Researcher: The target is subunit E of an NAD(P)H-dependent oxidoreductase from an unclassified Candidatus Omnitrophota organism, possibly just one domain of it. Its sequence is MNNFNLKELDQDAQKIVAQYDKKHAAVLPLLHLAQSKIGYVTPEAEAWVSRWSEVPVVHVREVVTFYSMFHEKPEGKHHIRFCTGTSCMLLGYKKILDHVKQKIGIENGGVSQDGKYSLEEAECLCACEKAPMMQVGDKYYGPLDEKKVDEILDKLK

The starting binder has 64 residues: MRIEIKEFIRYAVKNDKKVRKVYNKLVKKGFKDASPEEILREIKKHLKSNKKFEWISDLLLDSI

A model of the two together, with the target as the first chain:
């Protein structure tokens, strides 16, 4: 929904900012509002939040990148996070990751053409015994091979 | 706001030794009844050496 006009939210933004003694306190509520309407946080949304909260856009971006709940790119119906951490590197994750990319038709950080999938490469700090692994939505899958990837993805509607 | 505060606390505890010590003391005293906001106020006192963490903690506390 990259065509959404943020000016449609200006009255809501004014009400949000008015709730706080300090305008910078509105950064998180304004980001949540923009993401709820657009689906992710665009650079235009960051600038819009910056203007209403009177916070430099670089600081707004720090908040967006700090919290995993804010997405800088659109997500597909099934968001896939593939582990590329050190343990997964040692177990040869790259062939499996390439298979996932080919099967869903996207590169890292993209949304598939049909909107069904999105893919993110993420470091995993804690799940070494399940590597190579990926998360689809809130479910974890591993150890993976190409056949297991196919079984998992073919079940998704 | 509670989730944003919890995520910040987790990250700050992981990445700042002074904050981690304070947090561990609070947990060992049975501070499980403390709200994320109360824990944040306590650890914020130890964030002055990290301007990014201090800025985010100010943001969180001012938004409550």
């Amino acid at each position: 929904m990259n065509n959404f006009n943020l000016k449609e939210l200006d009255q809501d933004a004014q009400k949000i900012v008015a709730q706080y003694d300090k305008k910078h306190a509105a950064v998180l509520p304004l980001l949540h509002l923009a993401q709820s309407k657009i689906g992710y946080v665009t650079p235009e949304a960051e600038a819009w939040v910056s203007r209403w909260s009177e916070v430099p856009v670089v600081h707004v971006r720090e908040v967006v990148t700090f919290y995993s709940m804010f997405h800088e790119k659109p997500e597909g119906k099934h968001h896939i996070r593939f582990c590329t951490g050190t343990s997964c590197m040692l177990l040869g994750y790259k062939k499996i990751l390439d298979h996932v990319k080919q099967k869903i038709g996207i590169e890292n950080g993209g949304v598939s053409q049909d909107g069904k999938y999105s893919l993110e490469e993420a470091e995993c700090l804690c799940a070494c015994e399940k590597a190579p692994m990926m998360q689809v939505g809130d479910k974890y899958y591993g150890p993976l091979d190409e056949k297991k990837v196919d079984e998992i993805l073919d079940k998704l509607k | 706001m509670r989730i944003e505060i919890k995520e910040f606390i987790r990250y700050a505890v992981k990445n700042d030794k002074k904050v981690r010590k304070v947090y561990n003391k609070l947990v060992k005293k049975g501070f499980k009844d403390a709200s994320p906001e109360e824990i944040l106020r306590e650890i914020k006192k130890h964030l002055k050496s990290n301007k990014k963490f201090e800025w985010i903690s100010d943001l969180l506390l001012d938004s409550i």

What does the site look like?

Modeller: It is mostly helical, with the target's hydrophobic V27, L28, V55, V63, F66 and Y67 alongside polar K22, H24 and H32. The binder meets it with helices 1 and 4. Every structure and outcome here is a computed prediction, with no lab measurement behind it. Each variant is compared with the parent, the best design so far.

Researcher: Would the E4D+S63A variant bind less well than the parent?

Modeller: Yes, less well, as predicted. In the parent, binder E4 lies against target L28, Y67 and M69 and hydrogen-bonds to H32, with a backbone hydrogen bond to Y67 too. Binder S63 touches target A25. The shorter aspartate may not reach H32, but the variant has no reliable placement to check.

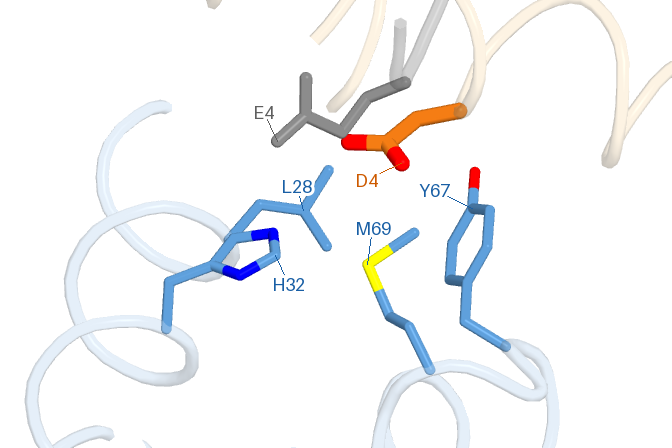
E4D near target L28, H32, Y67 and M69, with the old side chain gray, the new one orange and the target blue. In every panel, a dashed line is a polar contact in that particular model; the description keeps to bonds found in a majority of the models.

Researcher: After D58N+L59Y, does predicted binding go down?

Modeller: Yes, sharply. Binder D58 only grazes target H24, whereas binder L59 nestles among target A25, V27, L28 and V63. Tyrosine may be too bulky there, though the new arrangement is uncertain.

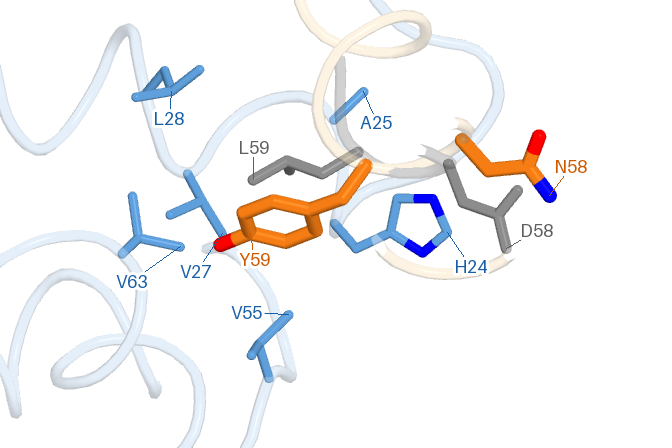
D58N+L59Y overlaid on the parent's pose, near target H24, V27, L28 and V63.

Researcher: Does L60F+D62G improve binding?

Modeller: No, the prediction is much worse, with no dependable fit. Binder L60 only brushes target L28 and Y67, but binder D62 makes a salt bridge with K22 and a hydrogen bond to H24. Glycine gives up that side chain and may also loosen the helix.

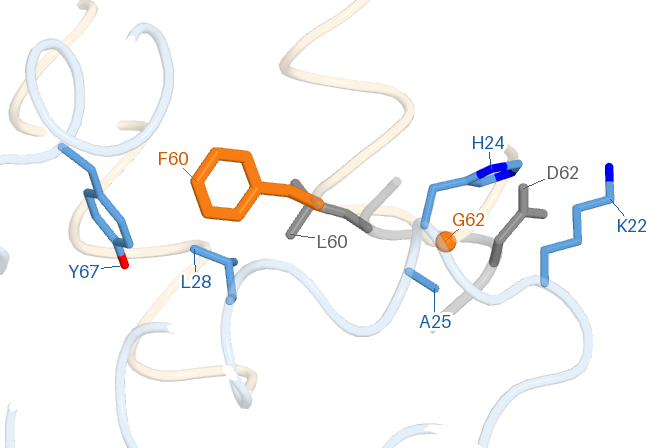
L60F+D62G near target K22, H24, L28 and Y67.

Researcher: Is N15E+W55F a stronger binder than the parent, or a weaker one?

Modeller: A stronger one, by prediction, so it becomes the parent. Binder position 15 has no steady contact either way. Binder F55 keeps the tryptophan's contacts with target V55 and H59 but leaves H24. Meanwhile binder F53 gains target F66, and binder I56 gains Y67. The smaller ring may let helix 4 settle better, though neither mutation is isolated.

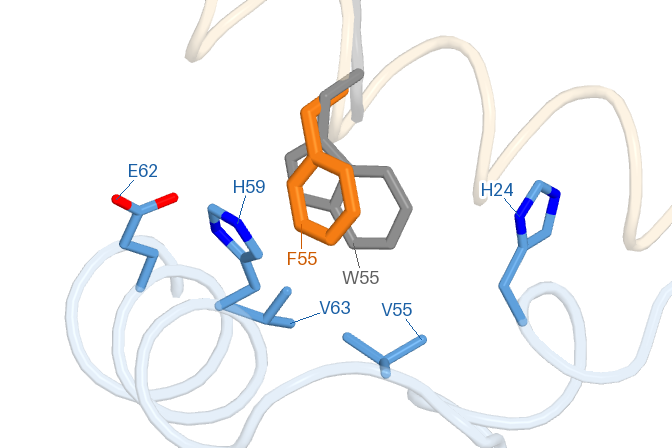
W55F near target H24, V55 and H59.

Researcher: Would E4L+I56E bind less well?

Modeller: Yes, far less well in the model, which cannot place it with confidence. Leucine cannot make binder E4's side-chain hydrogen bond to target H32. Glutamate at binder 56 brings a charge to where isoleucine meets the rings of target F66 and Y67. Either could be costly.

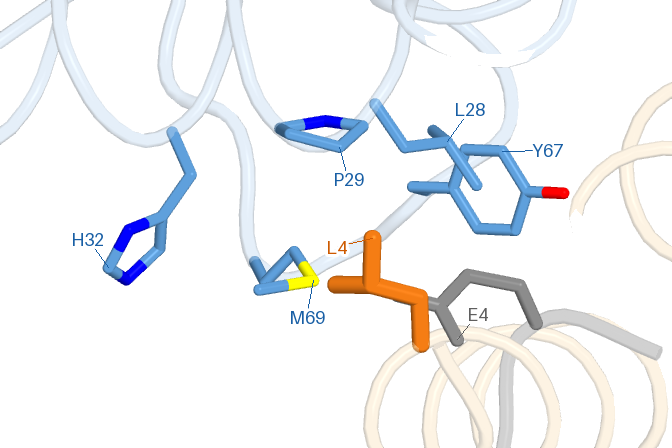
E4L near target L28, H32, Y67 and M69.

Researcher: Does binding drop with E4S+L59E?

Modeller: Yes, a steep drop is predicted, and the docking is unclear. Serine is probably too short to bridge from binder position 4 to target H32. Binder L59, now against target H24 and V27, becomes a carboxylate that may be hard to bury.

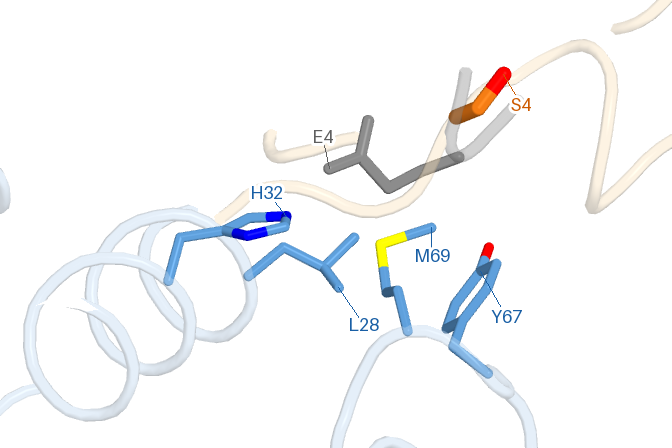
E4S overlaid on the parent's pose, near target L28, H32, Y67 and M69.

Researcher: Does F53Q+F55Q help?

Modeller: No, computed binding is much worse. Binder F53 rests on target F66, and binder F55 on target V55 and H59. No trustworthy complex emerges, plausibly because polar glutamines cannot replace those broad nonpolar faces.

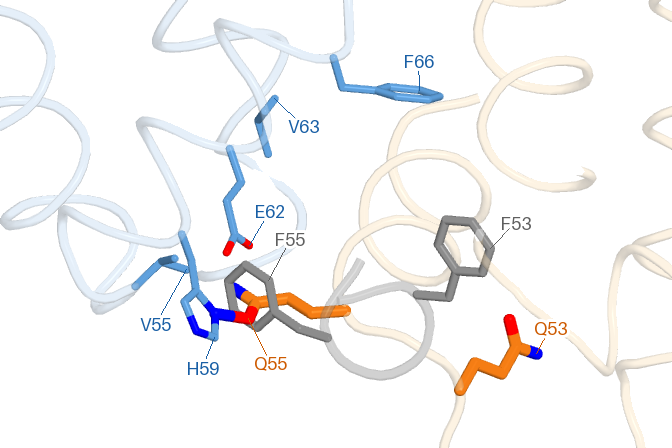
F53Q+F55Q near target V55, H59 and F66.

Researcher: Which describes F8L+L59Q, stronger or weaker?

Modeller: Far weaker, as modelled, and without a clear binding position. Binder F8 loses the ring it sets against target F66, while binder 59 turns polar beside target V27. Both changes could erode the hydrophobic fit.

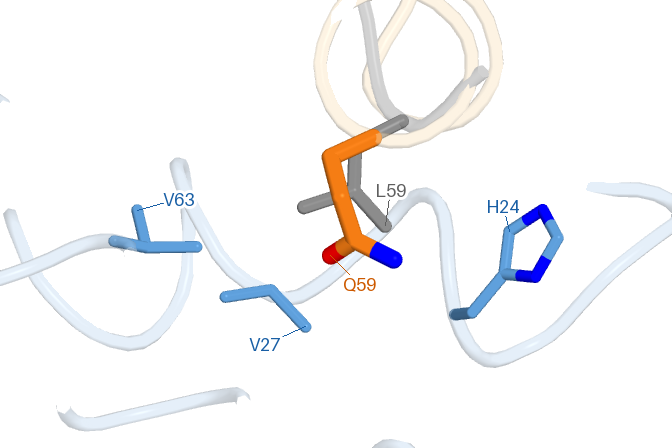
L59Q overlaid on the parent's pose, near target H24, V27 and V63.

Researcher: Would L59I+S63A bind less well?

Modeller: No, it is expected to bind better, and both mutations carry forward. Binder I59 keeps target V27 and lets go of H24. Binder A63 skims target Y20 and A25, just as serine does in the parent. The contacts don't explain the gain, though alanine generally favors a helix. S63A appearing here makes E4D the likelier cause of that pair's earlier loss.

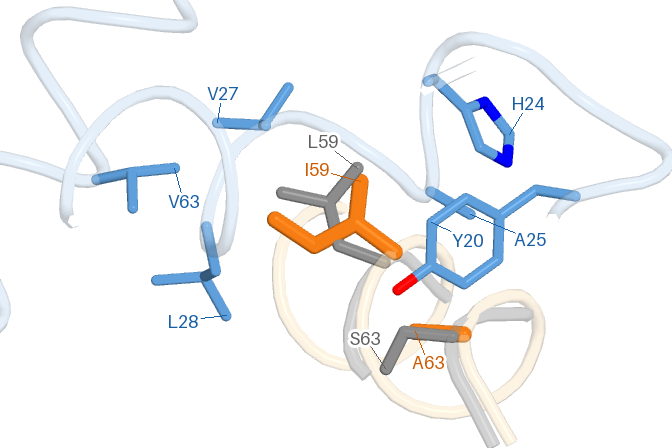
L59I+S63A near target Y20, H24, A25 and V27.

Researcher: After F55S+A63F, does binding go down?

Modeller: Yes, the predicted fall is large, leaving no credible placement. Serine removes the binder ring covering target V55 and H59, and phenylalanine at binder 63 may crowd target Y20 and A25.

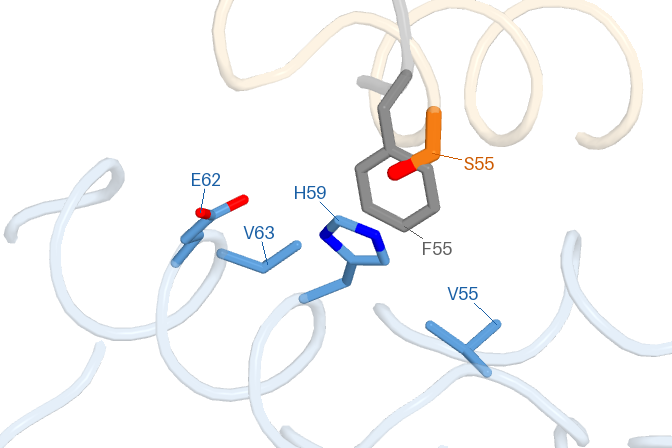
F55S near target V55 and H59.

Researcher: Is E4D+I59F an improvement?

Modeller: No, it is predicted to be much worse, with an uncertain geometry. Binder E4's link to target H32 is again at risk, and a ring may not fit where binder I59 meets target V27. With E4D present, phenylalanine cannot be judged alone.

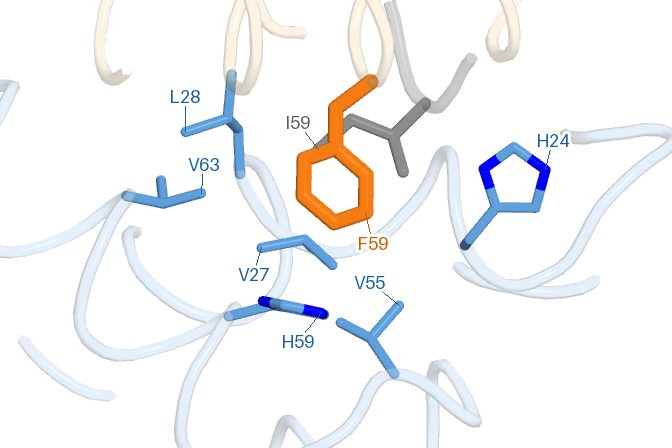
I59F near target H24, V27, L28 and V63.

Researcher: Is F55L+D62Q stronger or weaker?

Modeller: Much weaker by computation, and its position is unresolved. Leucine keeps binder 55 hydrophobic but offers target V55 and H59 no flat ring. Glutamine at binder 62 can still hydrogen-bond, but lacks the charge to pair with target K22.

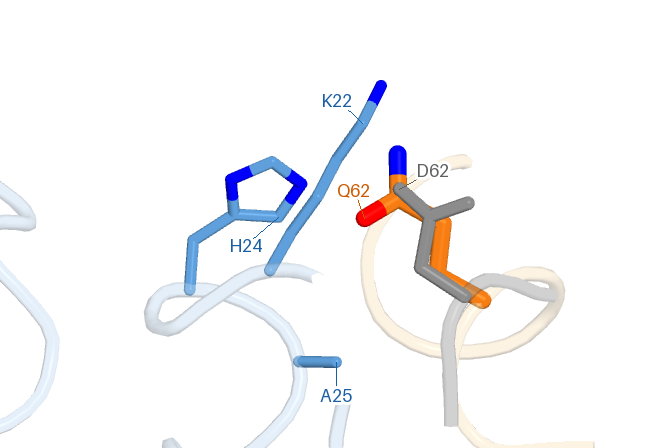
D62Q near target K22, H24 and A25.

Researcher: Would E7A+L60Q bind less well?

Modeller: Yes, far less well, according to a prediction with no settled docking. Alanine trims away most of binder E7, which lies along target Y67. Binder L60 has only slight contact with target L28 and Y67, so it might matter more for the binder's own fold.

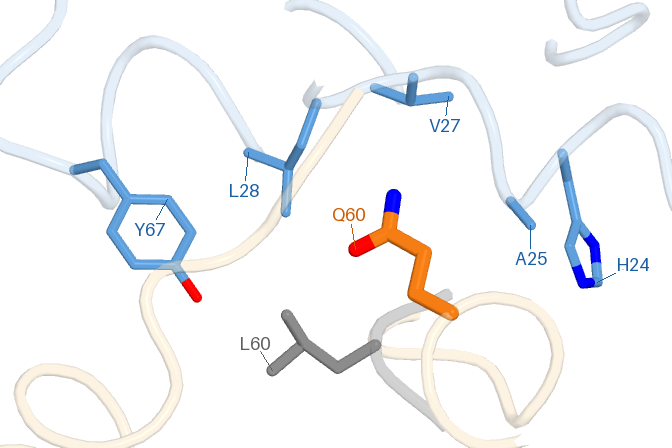
L60Q overlaid on the parent's pose, near target L28 and Y67.

Researcher: Does binding fall with E4V+E7F?

Modeller: Yes, the modelled loss is large, and the fit is doubtful. Both binder glutamates beside target Y67 become nonpolar, and valine has no side-chain group to bond with target H32. Extra hydrophobicity apparently does not compensate.

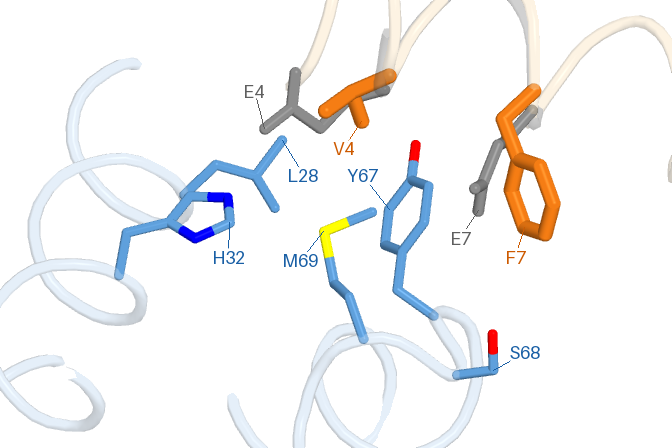
E4V+E7F overlaid on the parent's pose, near target H32, Y67 and S68.

Researcher: Does F8M+D62S improve binding?

Modeller: No, it is predicted to be worse, and the binder shifts. Binder M8 leaves target F66 for L28, Y67 and M69, with a backbone hydrogen bond to Y67, much like E4's place in the parent. Binder Y11 gains target Y67 and M69, and binder A12 gains F66, while binder M1 and E4 lose L28. This suggests helix 1 slides by about a turn. Binder S62 still hydrogen-bonds to target H24 and touches A25, but the K22 salt bridge is gone.

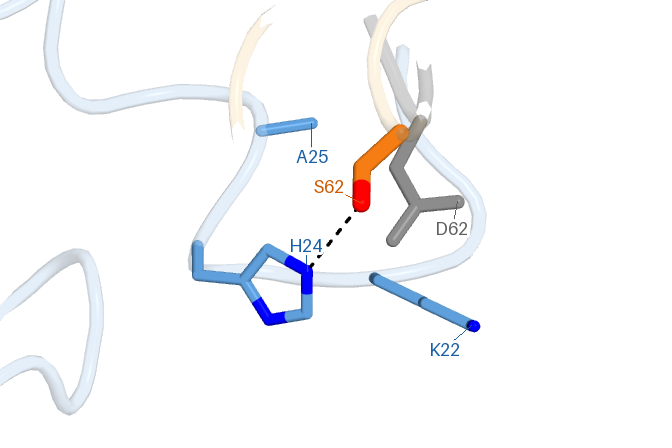
D62S near target K22, H24 and A25.

Researcher: Is E4D+I59M the stronger binder or the weaker?

Modeller: The weaker, by a wide predicted margin, with no firm placement. Flexible methionine may fit target V27 less snugly than binder I59 does, but the shortened reach from binder 4 toward target H32 again clouds the comparison.

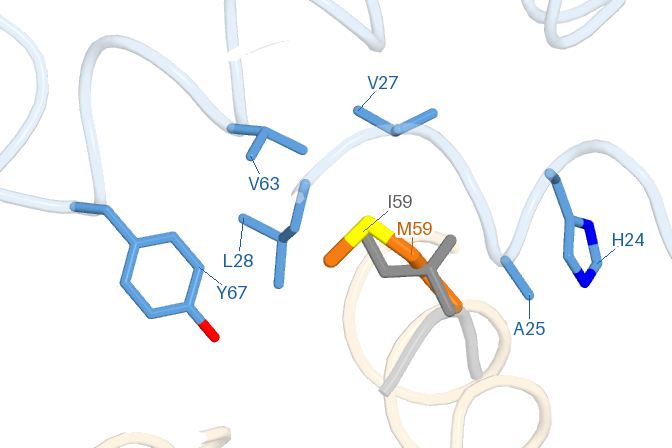
I59M near target H24, V27, L28 and V63.

Researcher: Would E4S+F8P bind less well?

Modeller: Yes, much less well in the prediction, which finds no convincing arrangement. Binder E4's reach to target H32 and binder F8's ring against target F66 both go, and proline probably disrupts helix 1.

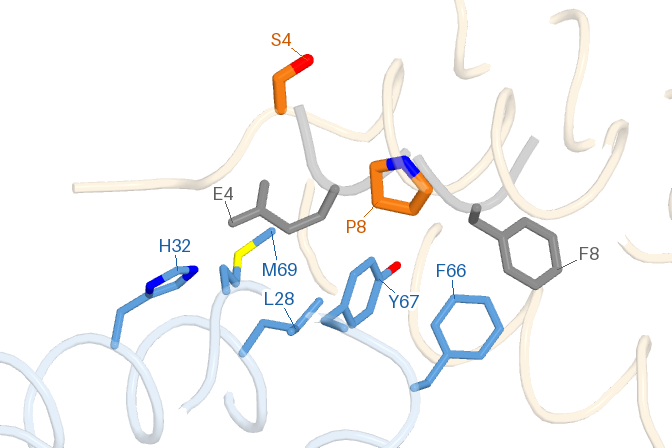
E4S+F8P overlaid on the parent's pose, near target H32, F66 and Y67.

Researcher: After Y11K+K52L, does binding go down?

Modeller: No, it is predicted to go up, and both mutations are kept. Binder K11 lies against target F66, as the tyrosine does, and adds a hydrogen bond to its backbone. Binder 52 trades a faint touch on F66 for contact with target E62. Binder E7 also gains hydrogen bonds to target S68, including its backbone. These bonds may secure helix 1, though the credit cannot be split between the mutations.

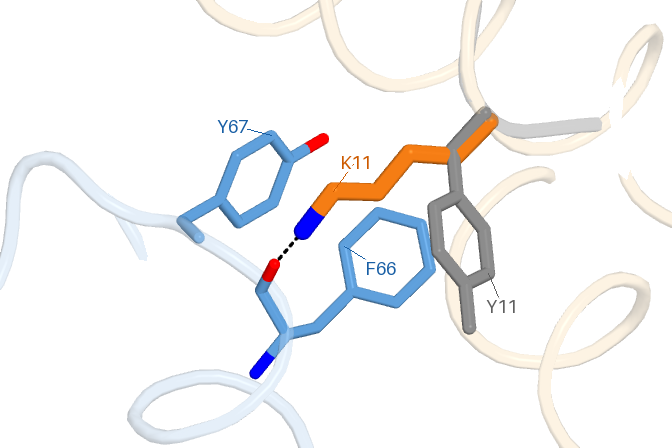
Y11K near target F66 and Y67, with the old binder overlaid on the new pose.

Researcher: Which design is best overall?

Modeller: That one, carrying Y11K+N15E+K52L+W55F+L59I+S63A. Its modelled interface is confident, and its predicted binding is far better than the start's. Its sequence is MRIEIKEFIRKAVKEDKKVRKVYNKLVKKGFKDASPEEILREIKKHLKSNKLFEFISDILLDAI

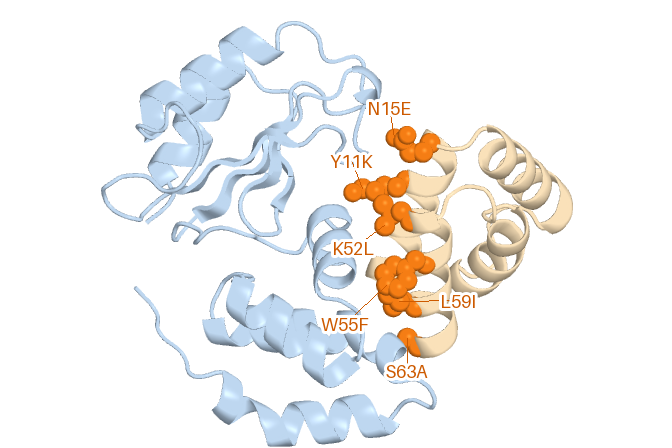
The final complex, with the target pale blue, the binder pale orange and side chains that differ from the start as orange spheres.

Researcher: What does this target want from a binder?

Modeller: The predictions favor hydrophobic contact held between polar anchors. Binder F8, F53 and I56 gather around target F66, with I56 also reaching Y67. Binder 55 suits an aromatic ring, preferably phenylalanine, against target V55 and H59. Binder 59 suits a branched aliphatic side chain, isoleucine or leucine, against target V27.

For anchors, they favor glutamate at binder 4 for target H32, glutamate at binder 7 for S68, lysine at binder 11 for the F66 backbone, and aspartate at binder 62 for K22 and H24. Leucine at binder 52 and alanine at binder 63 accompany predicted gains.

They disfavor replacing binder E4 or D62, putting polar residues in the hydrophobic positions, adding rings at binder 59 or 63, and placing proline in helix 1. Since every variant changes two residues, each single-position preference remains an inference.